The DRBM domain-containing protein from Rotaria confronts an antibody with a surface where oily and charged side chains lie side by side. The site spans a strand edge, neighbouring loops and helical residues, so a binder must cover exposed hydrophobic groups while satisfying backbone hydrogen bonds and charges of both signs.

Target sequence: MQQASPIKVINDLARRNKIFVEYRLEKESGPAHAKIYTVRLYVGDKDYVGTERSIKLAQRAAAQLALDDHRNLLITNNYDQDISQTNGKIYS

Starting antibody Fv: VH: QVQLVQSGAEVKKPGASVKVSCETSGYDFTKAVISWVRQAPGHGLEWMGWIVVYSGRTNYAQKLQGRVTMTTDTSTSTAYMELRSLRSDDTAVYYCARVDRVDRILAYWGQGTLVTVSS VL: DIQMTQSPSSVSASVGDRVTITCRASQGIDDYLAWFQHKPGKAPKLLIYAADNLQSGVPSRFSGSGSGTDFTLTISSLQPEDFATYYCQQYWLTPYTFGQGTRLEIK

The predicted pose of the binder on its target:
């Protein structure tokens, strides 16, 4: 069973629900060899923050938080009858 | 069908402010996200930021933070970009563009507004 | 910020030529890349989105390819109206960033 990236799942969910999604590189900190990146993900009016050693990891962390909160996103569209019975996670 | 029509060219002195308008049609403006992009003479395109109309949330390029304000007027379907404390290197053509709400691409553009900053 | 680097800075070519322009991102952007054509006095025009999807109304002689960090725009048979400056642009995350541009000139 193959798990989709949290980034892909959130992007697909937002597309189906016509919700504006924005990944914002908010902050880079630390020395050049050990940079830490903060990415803020907006899903409509809600936001989620990931802070990791790469931009992609920070994006994935923010997207995972949005997936963990996915009940509010799924309920608004009622597309997810089978999905809601899979521990509240969205996987292909 | 989707149209973005911008205000006319402006000449400003250093230290002044400019406010460029972008009147939209052919779409529900309350669902729009409007981005601003500029091009200085001899330079490439530079993203300035955007405004999400329904919420008023803005995202500004860091180098412009504190000098730029993006606003909307839903009664006239118009977006505005105000740039304060103008410098000569703010001389540019300023474009508004509509961000596709789903794909986030810059598919529709205004005609551009030349702002010249000179003493 | 994600930096976008185009190559070459300019190209001199004749009508009917095949032209290739490359774009490199400073980090992976998956396929979140667009190509724009820009002529003096006009707004930029979207040609390609998602690296290889042709925008409606754009001639089929334009094509895009690539994924991750390395991307290519190809014009298969150059026409007189294709002389312009071309920009790649990432929309993976904000701030959105553009390549420095490639000026395509008539030989």
């Amino acid at each position: 069973m193959q798990q989709a990236s949290p980034i892909k799942v959130i992007n697909d969910l937002a597309r189906r629900n016509k919700i504006f999604v924005e990944y914002r590189l908010e902050k880079e900190s630390g020395p050049a060899h050990a940079k830490i990146y903060t990415v803020r993900l907006y899903v409509g009016d809600k936001d989620y923050v990931g802070t990791e050693r790469s931009i992609k990891l920070a994006q994935r962390a923010a997207a995972q938080l949005a997936l963990d909160d996915h009940r509010n996103l799924l309920i608004t569209n009622n597309y997810d009858q089978d999905i809601s019975q899979t521990n509240g996670k969205i996987y292909s | 069908q989707v149209q973005l029509v911008q205000s006319g060219a402006e000449v400003k002195k250093p230290g002044a402010s400019v406010k460029v308008s972008c009147e939209t049609s052919g779409y529900d403006f309350t669902k729009a996200v409007i981005s601003w992009v500029r091009q200085a003479p001899g330079h490439g395109l530079e993203w300035m930021g955007w405004i999400v109309v329904y919420s008023g949330r803005t995202n500004y390029a860091q180098k412009l933070q504190g000098r730029v304000t993006m606003t909307t007027d839903t009664s006239t379907s118009t977006a505005y970009m105000e740039l304060r404390s103008l410098r000569s290197d703010d001389t540019a053509v300023y474009y508004c563009a509509r961000v596709d709400r789903v794909d986030r691409i810059l598919a529709y553009w205004g005609q551009g507004t030349l702002v010249t900053v000179s003493s | 910020d994600i930096q976008m680097t185009q190559s070459p800075s300019s190209v001199s070519a004749s009508v009917g030529d095949r032209v290739t322009i490359t774009c490199r991102a400073s980090q992976g952007i998956d396929d979140y890349l667009a190509w724009f054509q820009h002529k003096p006095g006009k707004a930029p025009k979207l040609l390609i989105y998602a690296a290889d999807n042709l925008q409606s109304g754009v001639p089929s002689r334009f094509s895009g390819s690539g994924s991750g960090t390395d991307f290519t725009l190809t014009i298969s048979s150059l026409q007189p109206e294709d002389f312009a400056t071309y920009y790649c642009q990432q929309y993976w995350l904000t701030p959105y960033t553009f390549g420095q541009g490639t000026r395509l000139e008539i030989k």

All structures and outcomes here were computed, and none was confirmed by experiment. Numbering is sequential along each chain and follows no antibody scheme.

At the start, the heavy chain surrounded target Phe20 and made polar contacts with target Glu22. Light-chain CDR3 paired with the strand edge through backbone hydrogen bonds from its Thr94 to target Tyr23 and Leu25.

## Variant 1: Light-chain 92

Light-chain Trp92→Phe, in CDR3, improved the modelled interface and became the parent sequence. Tryptophan had rested against target Ile7 and Gln59, hydrogen-bonding to the latter. Phenylalanine kept both neighbours, made a backbone hydrogen bond with Gln59, and also reached target Ile55 and Lys56. The smaller ring probably settled more closely against this helical surface.

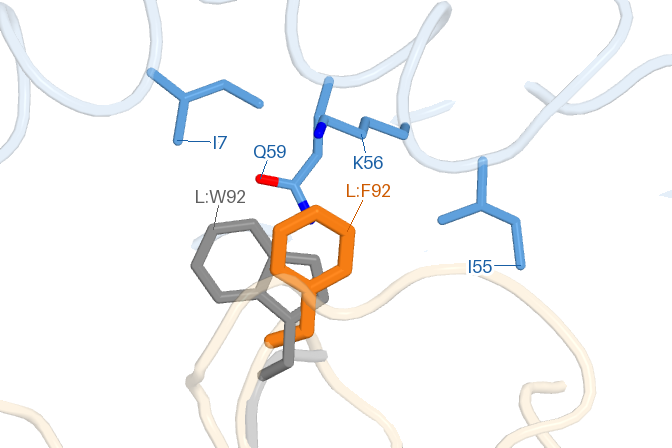
Light-chain Trp92→Phe is shown with the old side chain gray, the new one orange, and target Ile7, Ile55, Lys56 and Gln59 blue. In every panel, a dashed line is a polar contact in that particular model; the text counts only contacts that most of the models share.

## Variant 2: Heavy-chain 101

Heavy-chain Arg101→Val, in CDR3, left predicted binding essentially unchanged and was not retained. Valine gave up arginine's hydrogen bond to the target Lys18 backbone but still touched target Phe20, suggesting that a short hydrocarbon side chain sufficed.

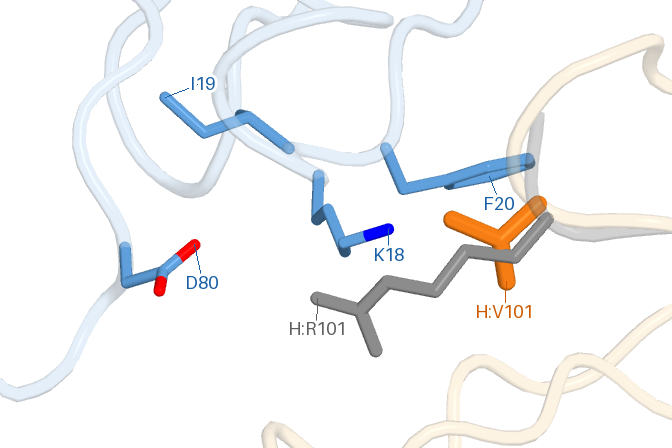
Heavy-chain Arg101→Val is shown with target Lys18, Ile19 and Phe20.

## Variant 3: Heavy-chain 102, light-chain 28 and 93

Heavy-chain Val102→Leu with light-chain Gly28→Ser/Leu93→Arg produced a large predicted loss. Light-chain Leu93 had nestled among target Tyr23, Leu25, Val39 and Ile55. In a shifted pose, arginine instead lay against target Ile7 and the like-charged Lys56. Heavy-chain 102 moved from target Arg15 to Lys18, and light-chain 28 lost a glancing contact with target Lys56. A charge plausibly suited the hydrophobic patch poorly, although that mutation was not isolated.

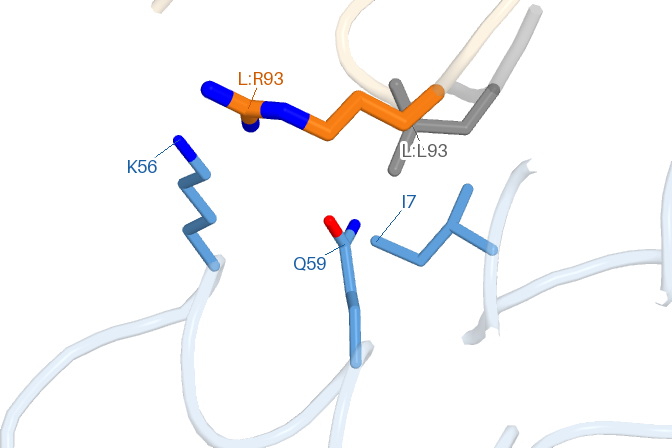
Light-chain Leu93→Arg is shown near target Ile7, Lys56 and Gln59, with the old binder superimposed on the new pose.

## Variant 4: Heavy-chain 101 and 102

Predicted affinity was higher with heavy-chain Arg101→Val/Val102→Ser, and both mutations entered the parent sequence. The two positions still met target Phe20 and Arg15, respectively, while light-chain Asp30 gained contact with target Lys56. Since Val101 alone had been neutral, the serine or the combination apparently mattered. A small polar residue may be a better neighbour for the target arginine.

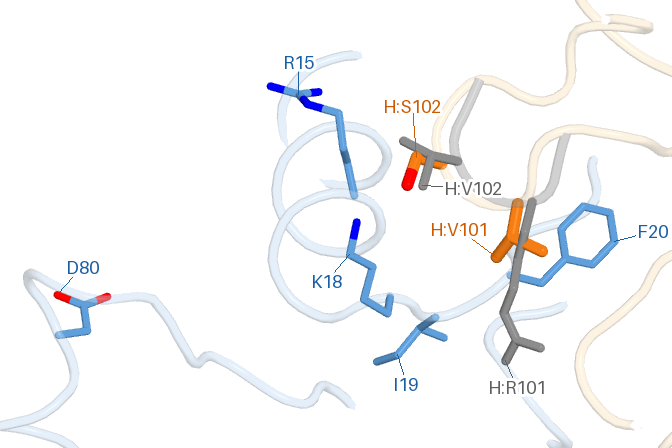
Heavy-chain Arg101→Val/Val102→Ser is shown beside target Arg15, Lys18 and Phe20.

## Variant 5: Heavy-chain 101, light-chain 93

With heavy-chain Val101→Ile and light-chain Leu93→Phe, the modelled interface deteriorated sharply. Isoleucine added a backbone hydrogen bond with target Phe20, but the pose shifted, and phenylalanine abandoned leucine's patch for target Ile7 and Gln59. Hydrophobicity alone seemed insufficient there, perhaps because the ring was too bulky.

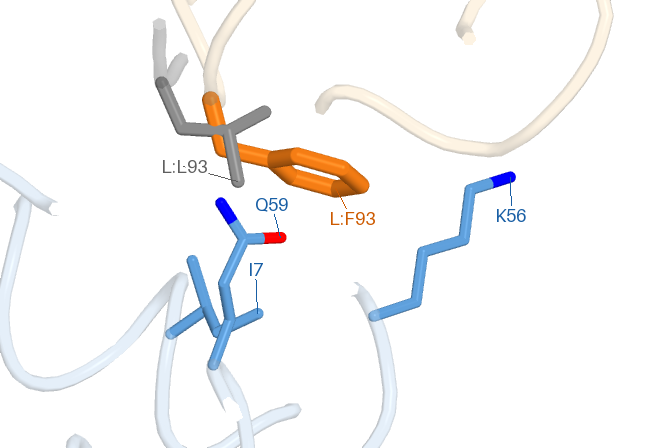
Light-chain Leu93→Phe is shown near target Ile7, Lys56 and Gln59, with the old binder overlaid on the new pose.

## Variant 6: Heavy-chain 54, light-chain 32 and 92

Heavy-chain Tyr54→Leu with light-chain Tyr32→Ser/Phe92→Tyr greatly reduced predicted binding. Serine lost the hydrogen bond to target Asn11, and the new tyrosine held target Gln59 but relinquished Ile7, Ile55 and Lys56. Heavy-chain Tyr54 had only grazed target Gly44 and Asp45, making the light-chain changes the likelier causes.

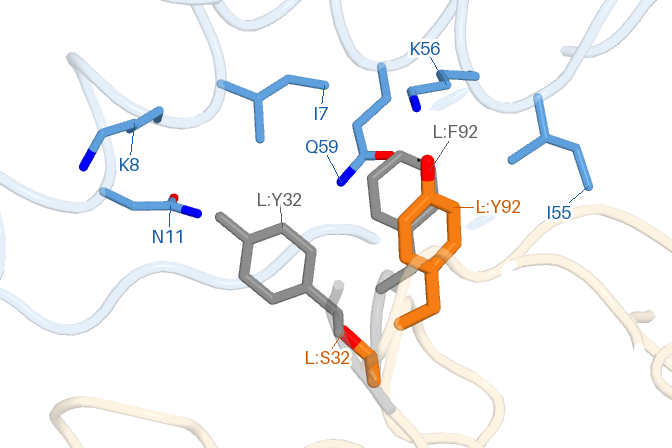
Light-chain Tyr32→Ser/Phe92→Tyr is shown with target Ile7, Asn11, Ile55, Lys56 and Gln59.

## Variant 7: Heavy-chain 59, light-chain 92

Heavy-chain Asn59→Trp with light-chain Phe92→Trp was predicted to impair binding severely. The asparagine, in CDR2, had hydrogen-bonded to target Glu22, whereas its replacement retained only contact with target Arg24. Light-chain Trp92 met target Ile7 and Asn11, leaving Ile55, Lys56 and Gln59. Added bulk at either position could have disturbed the fit.

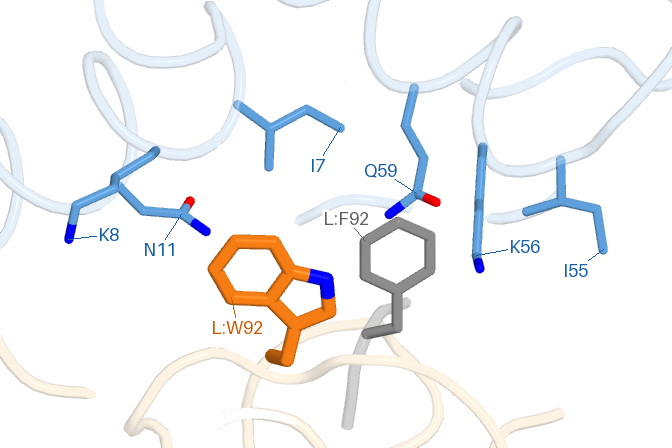
Light-chain Phe92→Trp is shown among target Ile7, Asn11, Ile55, Lys56 and Gln59.

## Variant 8: Heavy-chain 59, light-chain 30

Predicted affinity was far lower with heavy-chain Asn59→Lys and light-chain Asp30→Glu. In the parent sequence, the asparagine contacted target Glu22 and Arg24, and the aspartate formed a salt bridge with target Lys56. The variant could not be placed reliably, so repulsion between the new lysine and target Arg24 remained a conjecture.

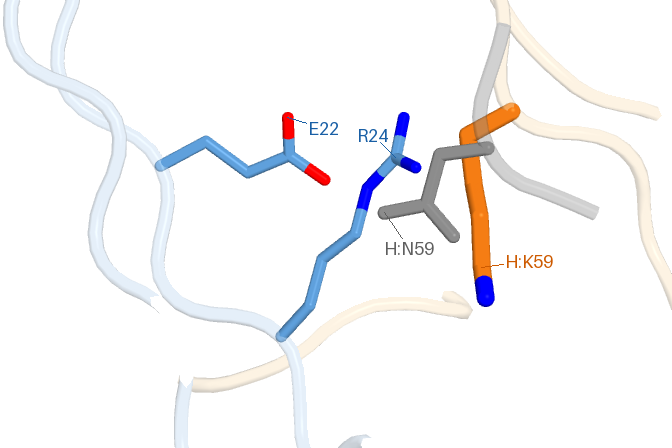
Heavy-chain Asn59→Lys is shown with target Glu22 and Arg24.

## Variant 9: Heavy-chain 57

Heavy-chain Arg57→Tyr, in CDR2, left predicted affinity about level and was not adopted. Arginine had formed a salt bridge with target Glu22 while sitting near the positive target Arg24. Tyrosine hydrogen-bonded to both, kept contact with target Tyr42 and reached Phe20. Those contacts and reduced repulsion may have offset the missing salt bridge.

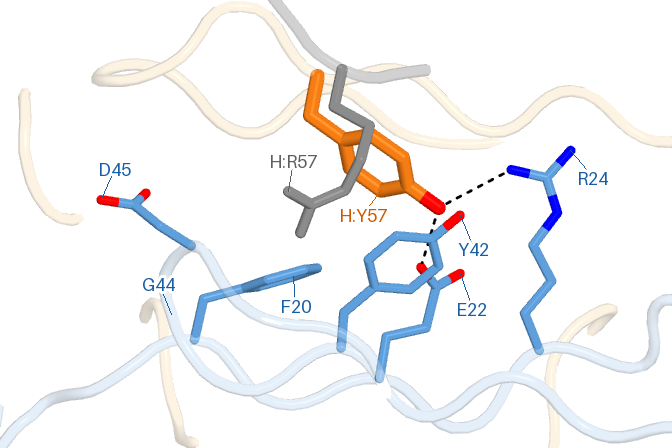
Heavy-chain Arg57→Tyr is shown beside target Phe20, Glu22, Arg24 and Tyr42.

## Variant 10: Heavy-chain 58 and 59

Heavy-chain Thr58→Val/Asn59→Ala gave a predicted loss. Valine preserved the backbone hydrogen bond with target Arg24, but alanine scarcely reached that residue or target Glu22. Removing asparagine's hydrogen-bonding amide was the more plausible cause.

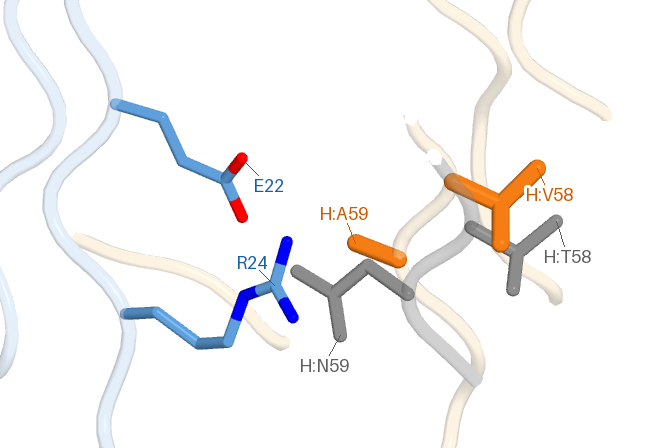
Heavy-chain Thr58→Val/Asn59→Ala is shown next to target Glu22 and Arg24.

## Variant 11: Heavy-chain 57 again

Heavy-chain Arg57→Leu sharply reduced predicted binding, and no dependable pose emerged. Leucine could not reproduce the polar contacts that arginine or tyrosine made with target Glu22. It may also have pushed nonpolar bulk among charged groups, but there were no reliable contacts to confirm this.

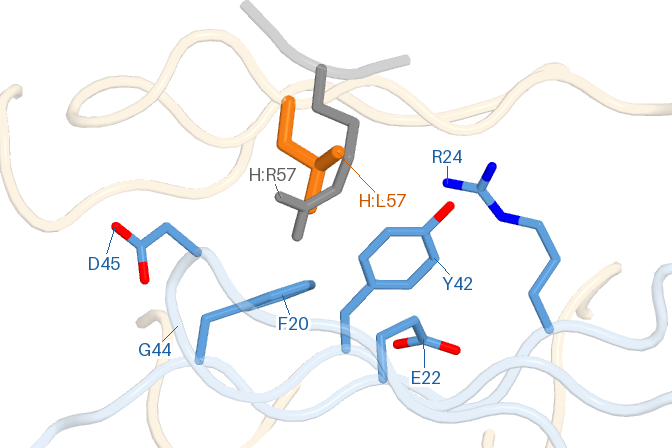
Heavy-chain Arg57→Leu is shown with target Glu22, Arg24, Tyr42 and Asp45.

## Variant 12: Light-chain 32

The modelled interface deteriorated with light-chain Tyr32→His, in CDR1. Tyrosine's hydrogen bond to target Asn11 gave way to a marginal contact, and light-chain Phe92 lost target Ile7. Histidine can form hydrogen bonds too, but probably lacked the reach.

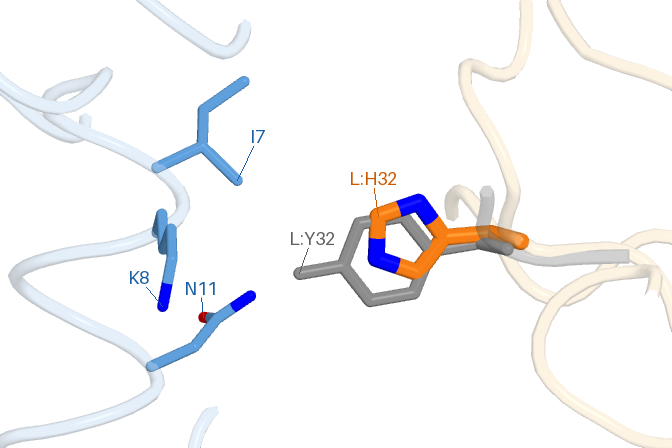
Light-chain Tyr32→His is shown near target Ile7, Lys8 and Asn11.

## Variant 13: Heavy-chain 102 and 104, light-chain 31

Heavy-chain Ser102→Ile/Arg104→Tyr with light-chain Asp31→Asn brought a large predicted loss. Previously, the serine had touched target Arg15, the arginine had lain along target Phe20, Val21 and Tyr23, and the aspartate had paired with target Lys8. The new pose was too uncertain to show which change mattered.

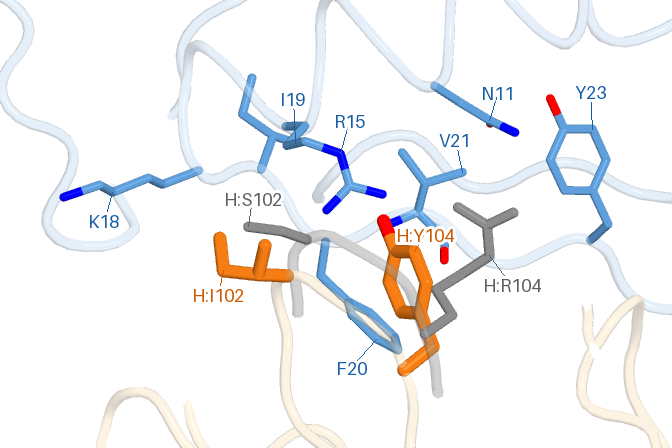
Heavy-chain Ser102→Ile/Arg104→Tyr is shown with target Arg15, Phe20, Val21 and Tyr23.

## Variant 14: Heavy-chain 50 and 57, light-chain 93

With heavy-chain Trp50→Arg/Arg57→Trp and light-chain Leu93→Trp, predicted affinity was much lower, and the complex could not be modelled confidently. Both original heavy-chain residues had engaged target Glu22, and Trp50 had also covered target Phe20. Disrupting these contacts, or crowding leucine's hydrophobic patch with an indole, could have been responsible.

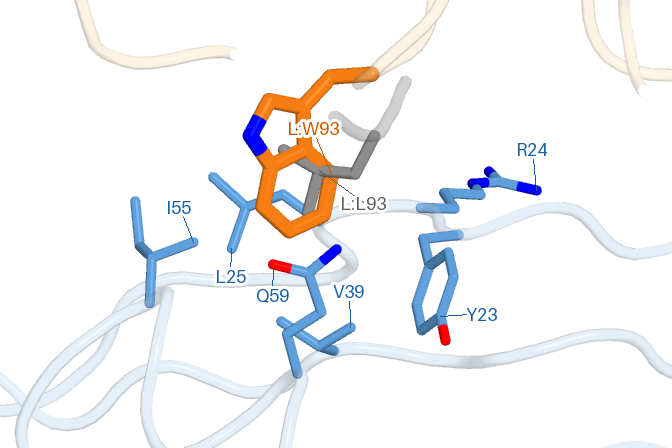
Light-chain Leu93→Trp is shown with target Tyr23, Leu25, Val39 and Ile55.

## Variant 15: Heavy-chain 103 and 107, light-chain 93

Heavy-chain Asp103→Glu/Ala107→Asp with light-chain Leu93→Val yielded a predicted gain and became the parent sequence. Glutamate, one methylene longer, formed a salt bridge with target Arg15, which aspartate had only brushed in the preceding parent. Valine stayed against target Tyr23, Leu25 and Ile55, exchanging Val39 for Arg24. Heavy-chain 107 had no consistent target contact before or after. The salt bridge was an attractive explanation, but no mutation was tested separately.

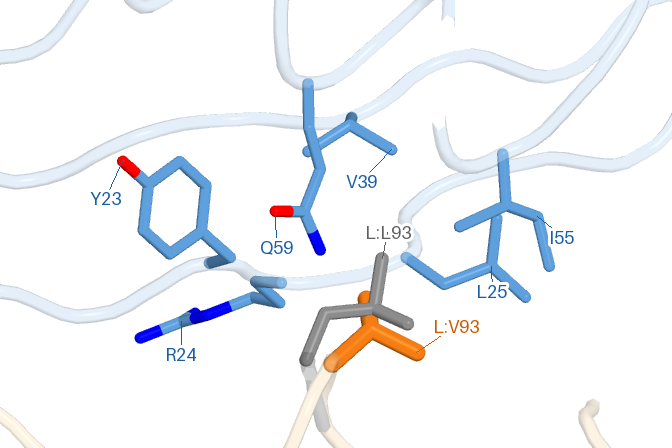
Light-chain Leu93→Val is shown with target Tyr23, Arg24, Leu25, Val39 and Ile55.

## Variant 16: Heavy-chain 54 and 57, light-chain 93

Heavy-chain Tyr54→His/Arg57→Gly with light-chain Val93→Ile left predicted binding about the same, so the parent sequence stood. Heavy-chain 54 made no lasting contact either way. Glycine forfeited salt bridges to target Glu22 and Asp45 but removed a like charge near Arg24, while isoleucine recovered target Val39. These effects may have balanced. The arginine was evidently dispensable in this setting, so its absence alone might not explain the earlier leucine result.

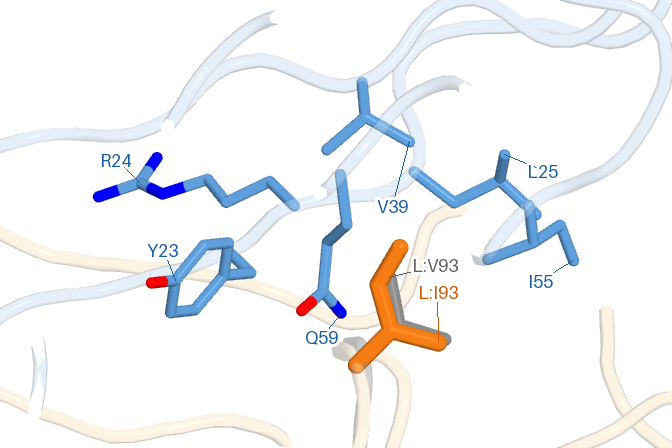
Light-chain Val93→Ile is shown beside target Tyr23, Leu25, Val39 and Ile55.

## Variant 17: Heavy-chain 59, light-chain 32 and 93

Heavy-chain Asn59→Leu with light-chain Tyr32→Glu/Val93→Tyr was predicted to impair binding greatly. The first two mutations removed hydrogen bonds to target Glu22 and Asn11, and the new tyrosine left the strand, touching only target Ile55 and Gln59. Each change echoed an earlier predicted loss, though their contributions could not be separated.

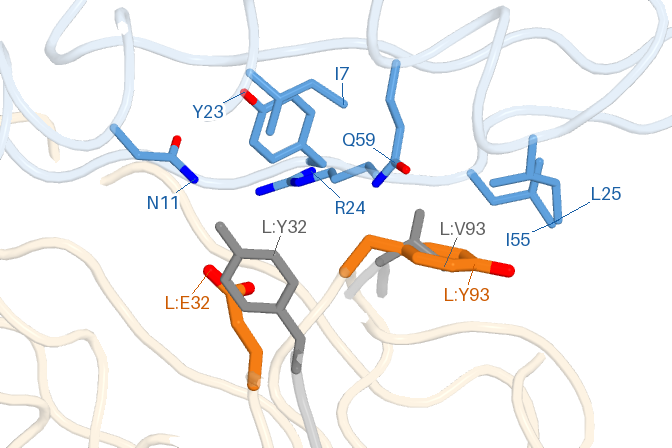
Light-chain Tyr32→Glu/Val93→Tyr is shown with target Asn11, Tyr23, Leu25, Ile55 and Gln59.

## What the predictions favored

Variant 15 was the best overall, with a confidently modelled interface and a large predicted gain over the start. It carried heavy-chain Arg101→Val/Val102→Ser/Asp103→Glu/Ala107→Asp and light-chain Trp92→Phe/Leu93→Val.

Final sequence: VH: QVQLVQSGAEVKKPGASVKVSCETSGYDFTKAVISWVRQAPGHGLEWMGWIVVYSGRTNYAQKLQGRVTMTTDTSTSTAYMELRSLRSDDTAVYYCARVDVSERILDYWGQGTLVTVSS VL: DIQMTQSPSSVSASVGDRVTITCRASQGIDDYLAWFQHKPGKAPKLLIYAADNLQSGVPSRFSGSGSGTDFTLTISSLQPEDFATYYCQQYFVTPYTFGQGTRLEIK

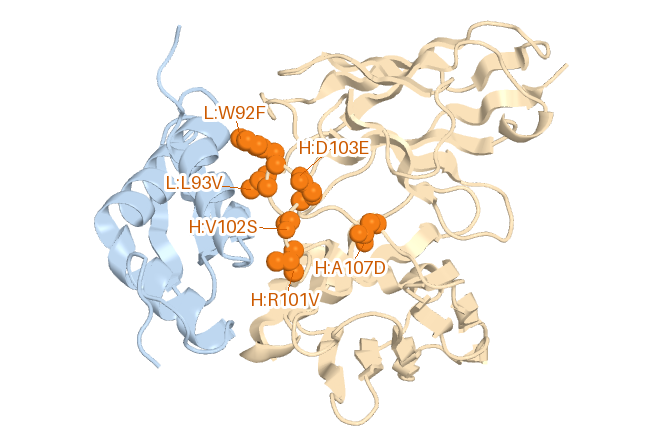
The final complex is shown with the target pale blue, the binder pale orange, and side chains differing from the start as orange spheres.

The predictions favored a compact aliphatic residue at light-chain 93, beside the backbone pairing of light-chain Thr94 with the target strand. Against the helices, they favored phenylalanine at light-chain 92 and a tyrosine at light-chain 32 that reached target Asn11.

Heavy-chain Val33, Trp50, Val52, Val99, Val101 and Arg104 enclosed target Phe20, while heavy-chain Trp50, Arg57 and Asn59 supplied polar partners for target Glu22. Tyrosine served comparably at heavy-chain 57. Near target Arg15, the preferred combination had a small polar residue at heavy-chain 102 and glutamate at 103.

The clearest things to avoid were leucine at heavy-chain 57 and histidine at light-chain 32, each tested alone. Aromatic or positive side chains at light-chain 93, and every replacement tried for heavy-chain Asn59, also accompanied predicted losses, although always alongside other mutations.